Reshaping a minibinder against a dioxygenase beta subunit

The starting design is a helical minibinder of 75 residues that rests against strands and loops on the beta subunit of an aromatic-ring-hydroxylating dioxygenase from Alphaproteobacteria. Every structure and binding outcome here is a computer prediction, with nothing measured in the lab.

Target sequence: MLDQKPDALTADIRAARIAEQVLAMEGRFLDLQDWDAWLDLYAPDCTYWVPIWMDEDTATTDPQSQMSLIYHTSRTGLEERVLRIRTRKSVTAMPLPRTVHMVSNILVVSQSDTEIEGTAAWNVQHYDPRVGKRTSNCGHYEFTLANTAGGWKIARKKVILLDDMLPAVIDFYGL

Starting design: GGEVVKLLDYFLDNYYELSEEEKEKIYQEVKKYLEENKDKKTAKELLQKFNEYSNKYSVVYYDARRWHKLFQKYL

Predicted starting complex, target first:
């Protein structure tokens, strides 16, 4: 609608800009491998969820009774994943690919003074410099941002993969 | 059912060291057990173990759809 009231349009633009900045910072921190800055974007009680596709049409809808690639109900799970990379306990960590995260089509679905909910498209290019191989992953984010004393944080991130059959393990730095 | 749960543990712990033939053999053994016994309790344990592993480690996504379909059939 092109004829929204000025106050509503301003609020929509502000929320969209906040979402753009948070998602851009996330992608950039992942590409820089600045894990501390990346973790700080997440609320301590966040959820981080990467469902699987159960068939051609259906992704996981209940992480308690169905399988997920990744499902964490707090930032602690993400911190543990970072720790495994830092201590070389992750099978996918050595050496990490070069990445570029591209996030677009950011839509704010709802907003308030305390929360922004939305969706986005994501595309991550991966490059393994040891063998010169380029690959990519893409899909959709569903997110909730929360307005905290420390700024806007990711309270919920659901990463929907385009692919349902991947040839290799994928982890947070490529999502 | 405890024997196939141990077999899945072995699969998950050794995924990158196992050949594709060994991985397939393990899958077929677990599948055969579930088909013959229709053991819902074990199917639930296997699904939970897969999820616990993925939450602790970088987990192989390539096989996840196939394993999920198998477990769900008996839940």
């Amino acid at each position: 609608m092109l004829d929204q009231k000025p106050d509503a349009l301003t609020a929509d633009i502000r929320a969209a800009r906040i979402a753009e900045q948070v998602l851009a910072m996330e992608g950039r921190f992942l590409d820089l491998q600045d894990w501390d800055a990346w973790l700080d974007l997440y609320a301590p009680d966040c959820t981080y969820w990467v469902p699987i596709w159960m068939d051609e049409d259906t992704a996981t809808t209940d992480p308690q009774s169905q399988m997920s690639l990744i499902y964490h109900t707090s930032r602690t799970g993400l911190e543990e994943r970072v720790l495994r990379i830092r201590t070389r306990k992750s099978v996918t960590a050595m050496p990490l690919p070069r990445t570029v995260h591209m996030v677009s089509n950011i839509l704010v679905v709802s907003q308030s003074d305390t929360e922004i909910e939305g969706t986005a498209a994501w595309n991550v290019q991966h490059y393994d410099p040891r063998v010169g191989k380029r690959t990519s992953n893409c899909g959709h984010y569903e997110f909730t941002l929360a307005n905290t004393a420390g700024g806007w944080k990711i309270a919920r991130k659901k990463v929907i993969l385009l692919d349902d059959m991947l040839p290799a393990v994928i982890d947070f730095y490529g999502l | 059912g405890g024997e196939v749960v141990k077999l899945l543990d072995y699969f998950l712990d050794n995924y990158y060291e196992l050949s594709e033939e060994e991985k397939e053999k393990i899958y077929q053994e677990v599948k055969k057990y579930l088909e013959e016994n229709k053991d819902k309790k074990t199917a639930k344990e296997l699904l939970q173990k897969f999820n616990e592993y993925s939450n602790k480690y970088s987990v192989v996504y390539y096989d996840a759809r196939r394993w999920h379909k198998l477990f769900q059939k008996y839940l």

The binder makes contact mostly through its third and fourth helices and the loop between them. Its L47, F50, H68 and F71 gather around the target's M67, while its N51, S54 and N55 hydrogen bond to the target backbone between Q66 and Y71. Binder Y61 lies against the target's L69, L161 and L166. Each candidate below is made from, and compared with, the best design so far, called the template.

The first candidate changes Y to I at position 61, the helix 4 tyrosine resting on those target leucines. The replacement is predicted to be tolerated, but brings no gain and is not kept. Isoleucine finds no lasting contact with the target, so the contacts do not explain why losing the ring costs so little.

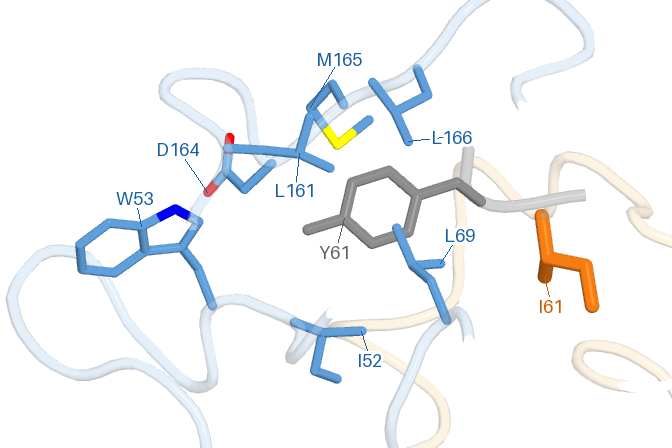
Y to I at position 61, with the old side chain in gray, the new one in orange and target residues, including L69, L161 and L166, in blue. Throughout, dashed lines are the polar contacts of just the one model drawn; the text counts only contacts that most of the models share.

Next, N to Y at position 55 comes with Y to L at position 61. The helix 3 asparagine bonds to the backbone of target Y71 and touches H72, and the tyrosine covers the leucine patch. This candidate is predicted to bind worse and is dropped. It has no reliable placement on the target, and neither replacement can be blamed separately.

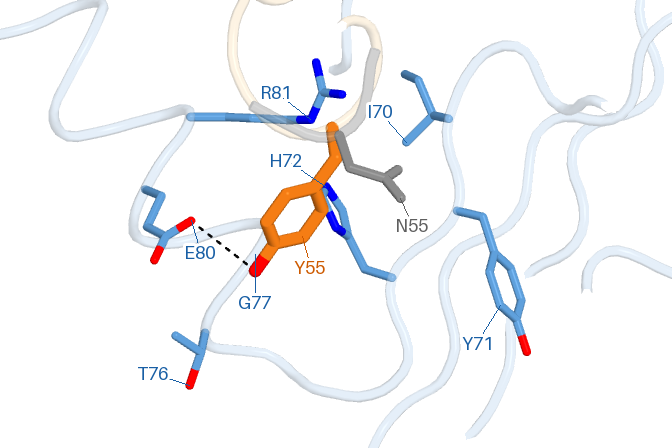
N to Y at position 55, near target Y71, H72 and R81.

F to W at position 71 enlarges a helix 4 ring that leans on target M67. The modelled interface is about as good as before, and the template stands. Tryptophan still meets M67, now joined by the binder's W67, while binder Q72 loses its bond to the backbone of target S65. The gain and loss may offset each other.

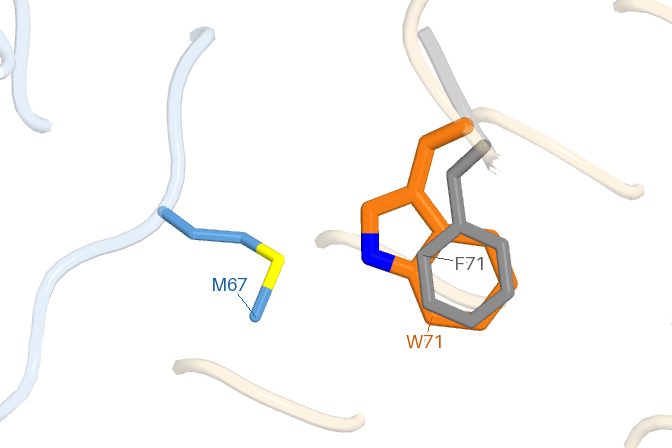
F to W at position 71, beside target M67.

N to Y at position 51 alters a helix 3 residue that touches target M67 and hydrogen bonds to the backbone of Q66 and S68. The change is predicted to be severely damaging and is discarded. No dependable bound arrangement emerges. A bulky ring probably cannot stand in for a small amide so close to the target backbone.

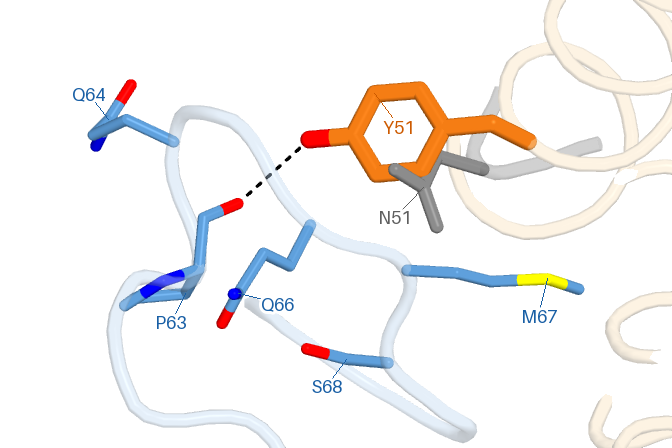
N to Y at position 51, with target Q66, M67 and S68.

In the binder's loop, V to F at position 59 replaces a valine that only grazes target V169 and I170. Predicted binding hardly moves, so valine stays. Phenylalanine merely brushes V169, and binder Q72 loses its bond to target S65. The extra hydrophobic surface apparently finds little to cover.

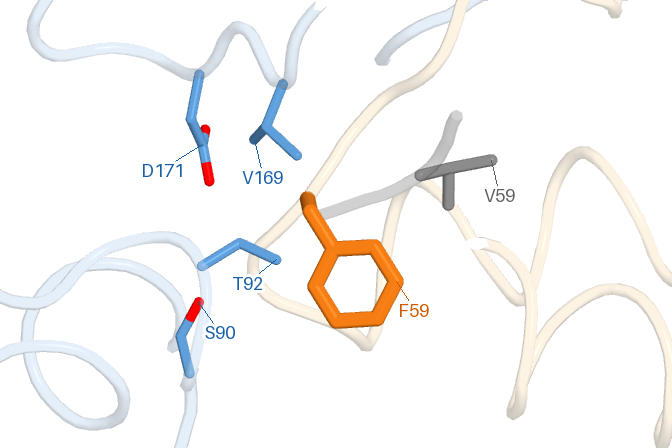
V to F at position 59, near target T92, V169 and D171.

Another candidate combines L to E at position 47 with Y to F at position 61. The helix 3 leucine sits against target Q66 and M67, and the tyrosine against the target leucines. The modelled interface deteriorates, and the pair is set aside. The binder's position becomes uncertain. A charge beside the target methionine could be costly, though the lost tyrosine hydroxyl may also matter.

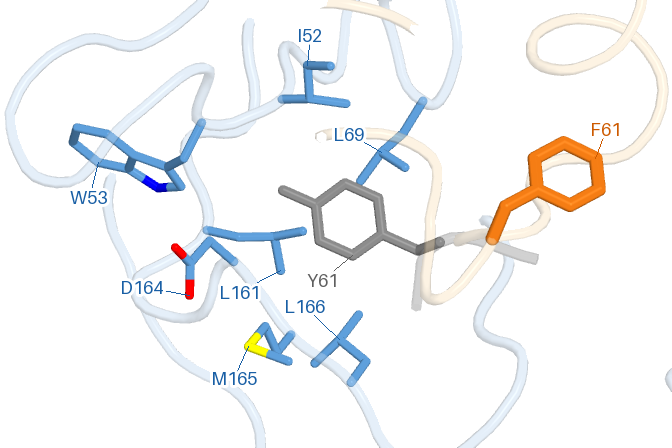
Y to F at position 61, among target L69, L161 and L166.

R to Y at position 65 removes a helix 4 arginine that touches target D55 and forms a salt bridge with D164. The candidate is predicted to bind worse, leaving the template unchanged. It cannot be placed with confidence. In this setting, tyrosine seemingly fails to make up for the lost charge pairing.

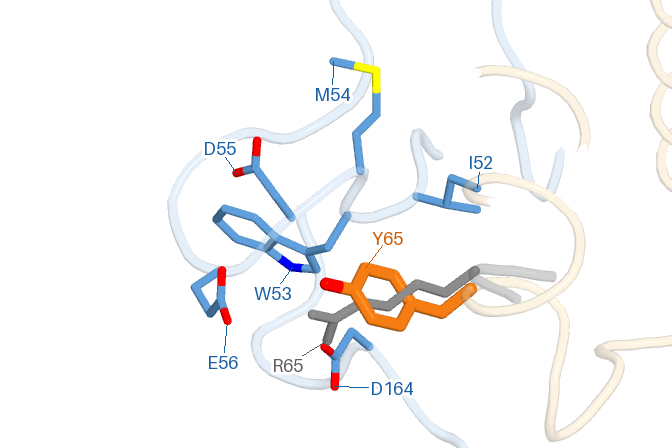
R to Y at position 65, near target M54, D55 and D164.

L to M at position 8 changes a helix 1 residue with no consistent target contact. The replacement is predicted to be advantageous, and this candidate becomes the template. Methionine has no consistent contact either, so the interface offers no direct explanation. A subtle change in the binder's own packing is possible.

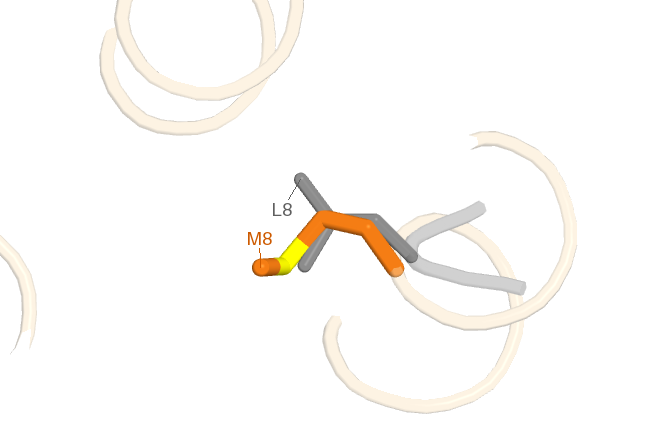
L to M at position 8, with no target residue close enough to draw.

N to M at position 55 follows. In the new template, this asparagine lies against target Y71 and H72, bonds to the Y71 backbone, and uses its own backbone to bond with target R81. The modelled interface deteriorates, so asparagine remains. Methionine only skims those residues, probably because it lacks the amide that ties this part of the helix to the target strand.

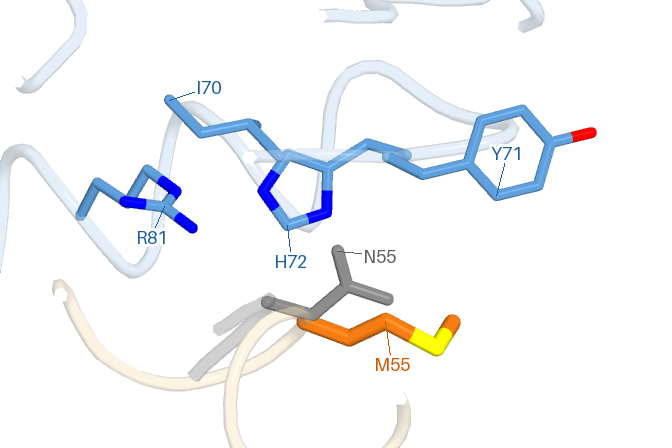
N to M at position 55, beside target Y71, H72 and R81.

L to Y at position 47 is paired with K to Y at position 69. The leucine contacts target M67, and the helix 4 lysine contacts target D55. This candidate is predicted to bind far worse and is abandoned. No trustworthy placement is found. Crowding at M67 and loss of a positive charge near D55 are both plausible causes.

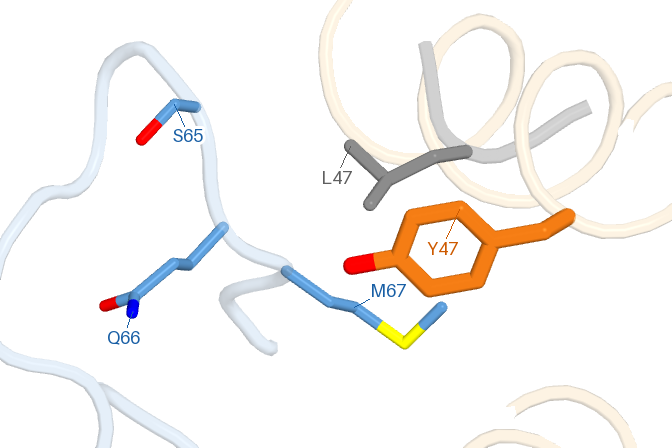
L to Y at position 47, with target S65, Q66 and M67.

S to D at position 54 changes a helix 3 serine whose backbone hydrogen bonds to target R81. The modelled interface deteriorates sharply, and serine is retained. The binder no longer settles convincingly on the target. Despite the nearby arginine, a larger, charged side chain may be hard to bury against the target strand.

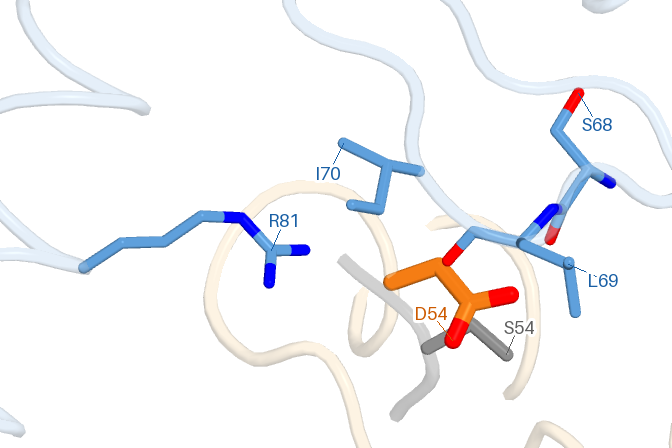
S to D at position 54, near target L69, I70 and R81.

N to Q at position 51 lengthens the side chain that touches target M67 and bonds to the backbone of Q66 and S68. The modelled interface improves, and glutamine enters the template. It keeps the S68 bond and lies against both M67 and S68. Binder Y61 gains contact with target I52 and a bond to the W53 backbone, binder V60 trades target I170 for P167, and contacts with target V169 and D55 lapse. The longer amide may preserve hydrogen bonding while letting the binder seat itself differently.

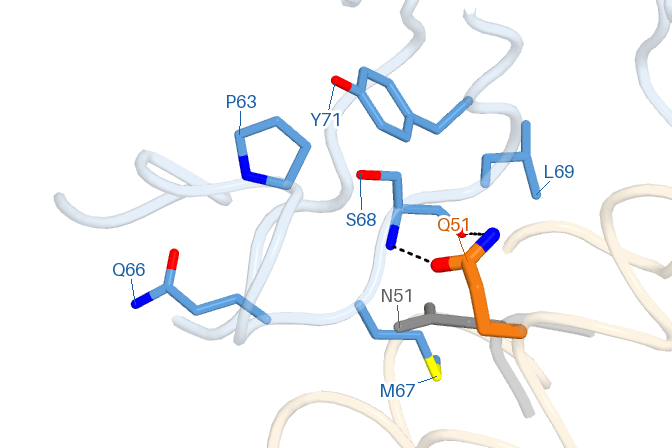
N to Q at position 51, with target Q66, M67 and S68.

Y to Q at position 61 arrives with A to V at position 64, both in helix 4. The tyrosine now spans target I52, D164, I170 and the leucines and bonds to the W53 backbone, while the alanine scarcely reaches target I52, M67 and L69. The pair is predicted to be damaging and is not kept. Glutamine bonds to the backbone of target D163, M165 and L166 but gives up I52, W53, L69 and L161. Valine meets I52 and L69. The new polar bonds may not repay what the tyrosine supplies.

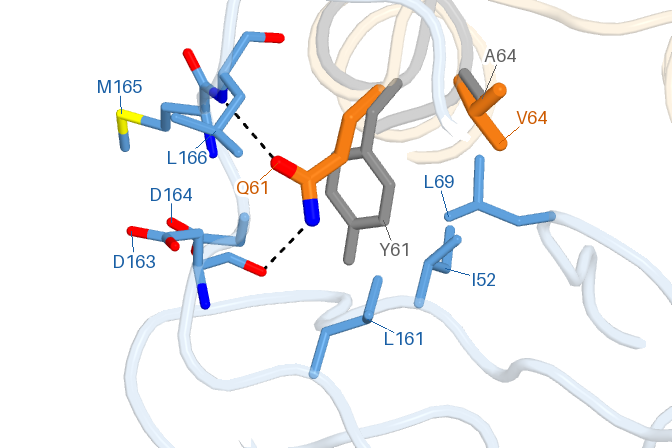
Y to Q at position 61 and A to V at position 64, among target I52, L69, L161 and L166.

Q to F at position 51 replaces the glutamine that rests on target M67 and S68 and bonds to the S68 backbone. The candidate is predicted to bind much worse, so glutamine stays. Phenylalanine touches the same residues without the hydrogen bond. Binder S54 and H68 also lose their bonds to target L69 and I52, although others form elsewhere. Together with the earlier tyrosine, this suggests the site suits an amide much better than a ring.

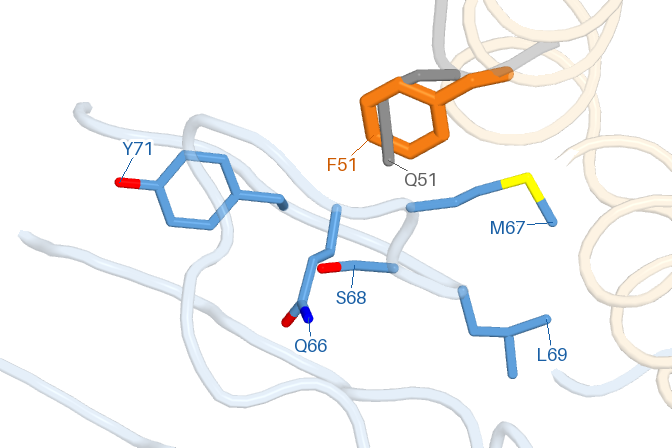
Q to F at position 51, beside target M67, S68 and L69.

A to V at position 64 is then tried alone, enlarging the alanine that grazes target I52, M67 and L69. It is predicted to be tolerated, without displacing the template. Valine presses against all of them, but gains are accompanied by losses, including binder H68's bond to target I52 and its contact with T60. The neutral result points to glutamine at position 61 as the likely liability in the earlier pair.

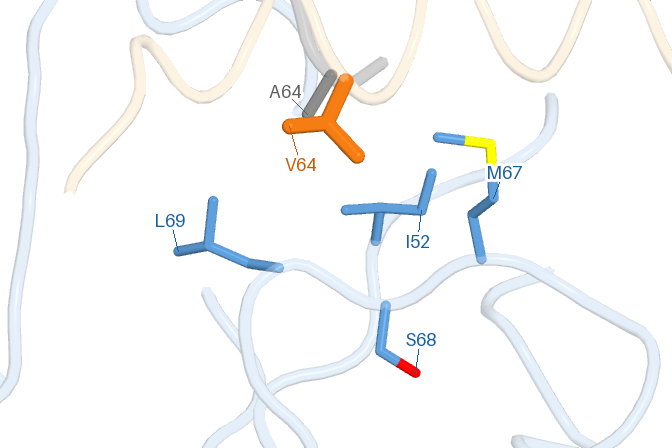
A to V at position 64, near target I52, M67 and L69.

Y to F at position 53 is combined with R to Y at position 65. The helix 3 tyrosine has no regular target contact, while the arginine touches target I52 and holds D164 through a salt bridge and a bond to its backbone. This candidate is predicted to bind better, and both replacements are carried forward. The new tyrosine spreads over target W53, M54, D164 and M165. Binder V59 gains a backbone bond with target I170, and binder H68 bonds to the backbone of target M67. Since tyrosine at 65 alone is predicted to harm the starting design, its effect seems to depend on context, whether binder F53 or the previously adopted M8 and Q51.

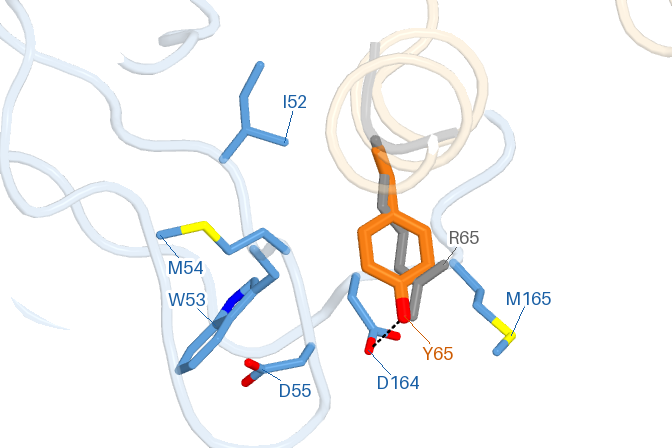
R to Y at position 65, with target W53, M54, D164 and M165.

Y to F at position 62 comes with H to Y at position 68, both in helix 4. The tyrosine touches target M165 and pairs backbones with L166. The histidine nestles among target I52, M54, T60 and M67, bonding to the backbone of I52, W53 and M67. The modelled interface deteriorates greatly, and neither change is kept. The binder shifts, its Y68 reaches only target M54, and its F62 retains just the backbone bond. Losing histidine's compact, hydrogen-bonding ring is a likely cause, though no candidate tests it alone.

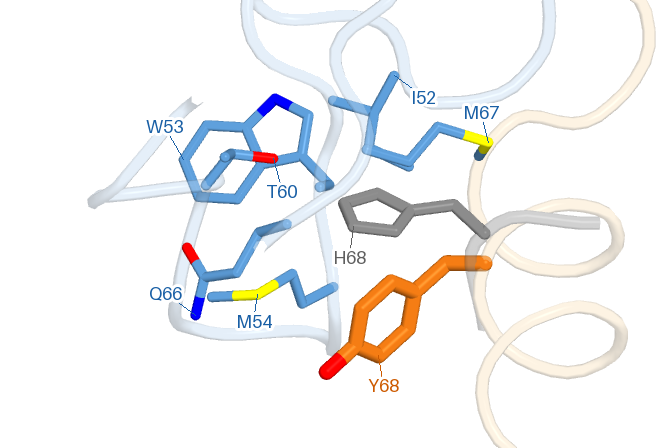
H to Y at position 68, among target I52, W53, M54 and M67.

Q to L at position 72 changes a helix 4 glutamine lying against target M54. Predicted binding is essentially level, and the template stands. Leucine keeps that contact, and binder Y65 reaches target I52 as binder H68 loses its bond there. A more hydrophobic side chain appears to add little at this spot.

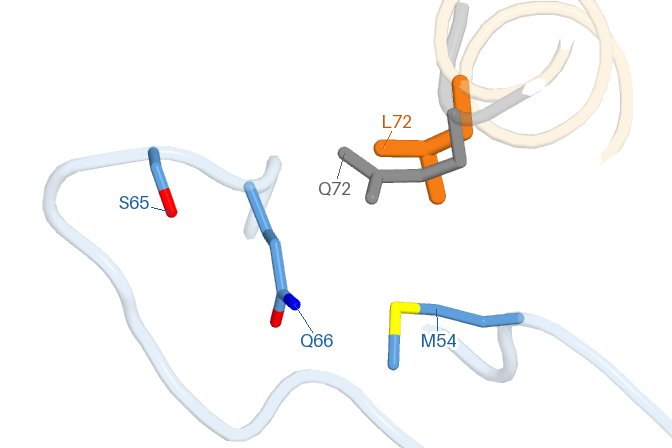
Q to L at position 72, near target M54, S65 and Q66.

The best design overall carries L to M at position 8, N to Q at position 51, Y to F at position 53 and R to Y at position 65. It is predicted to bind far better than the starting design, with a confidently modelled interface.

Final design: GGEVVKLMDYFLDNYYELSEEEKEKIYQEVKKYLEENKDKKTAKELLQKFQEFSNKYSVVYYDAYRWHKLFQKYL

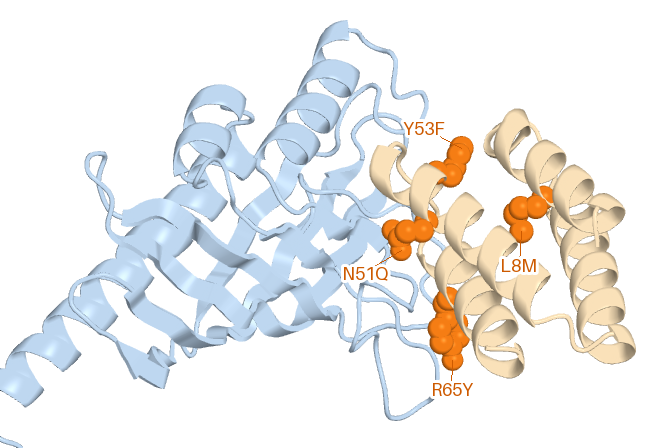
The final complex, with the target in pale blue, the binder in pale orange and side chains that differ from the start as orange spheres.

Against this target, the predictions favor a binder that hydrogen bonds to exposed backbone and covers the hydrophobic side chains beside it. On helix 3, that means small or slender polar residues along target S68 to Y71: glutamine at 51, serine at 54 and asparagine at 55. Binder L47, F50 and F71 provide hydrophobic cover for target M67, while the backbone of binder positions 59, 61 and 62 pairs with the target loop from L166 to I170. On helix 4, the favored arrangement has histidine at 68 bonding to the target backbone and tyrosine at 61 on the leucine patch, although isoleucine is tolerated there in the starting design. Tyrosine at 65 is favored only alongside the other retained replacements, including methionine at 8, away from the interface.

The predictions argue against aromatic rings at 51, aspartate at 54, methionine at 55 and probably glutamine at 61. Glutamate or tyrosine at 47 and tyrosine at 68 are also suspect, though each appears only in a pair. Simply adding bulk or hydrophobicity at 59, 64, 71 or 72 brings no predicted gain.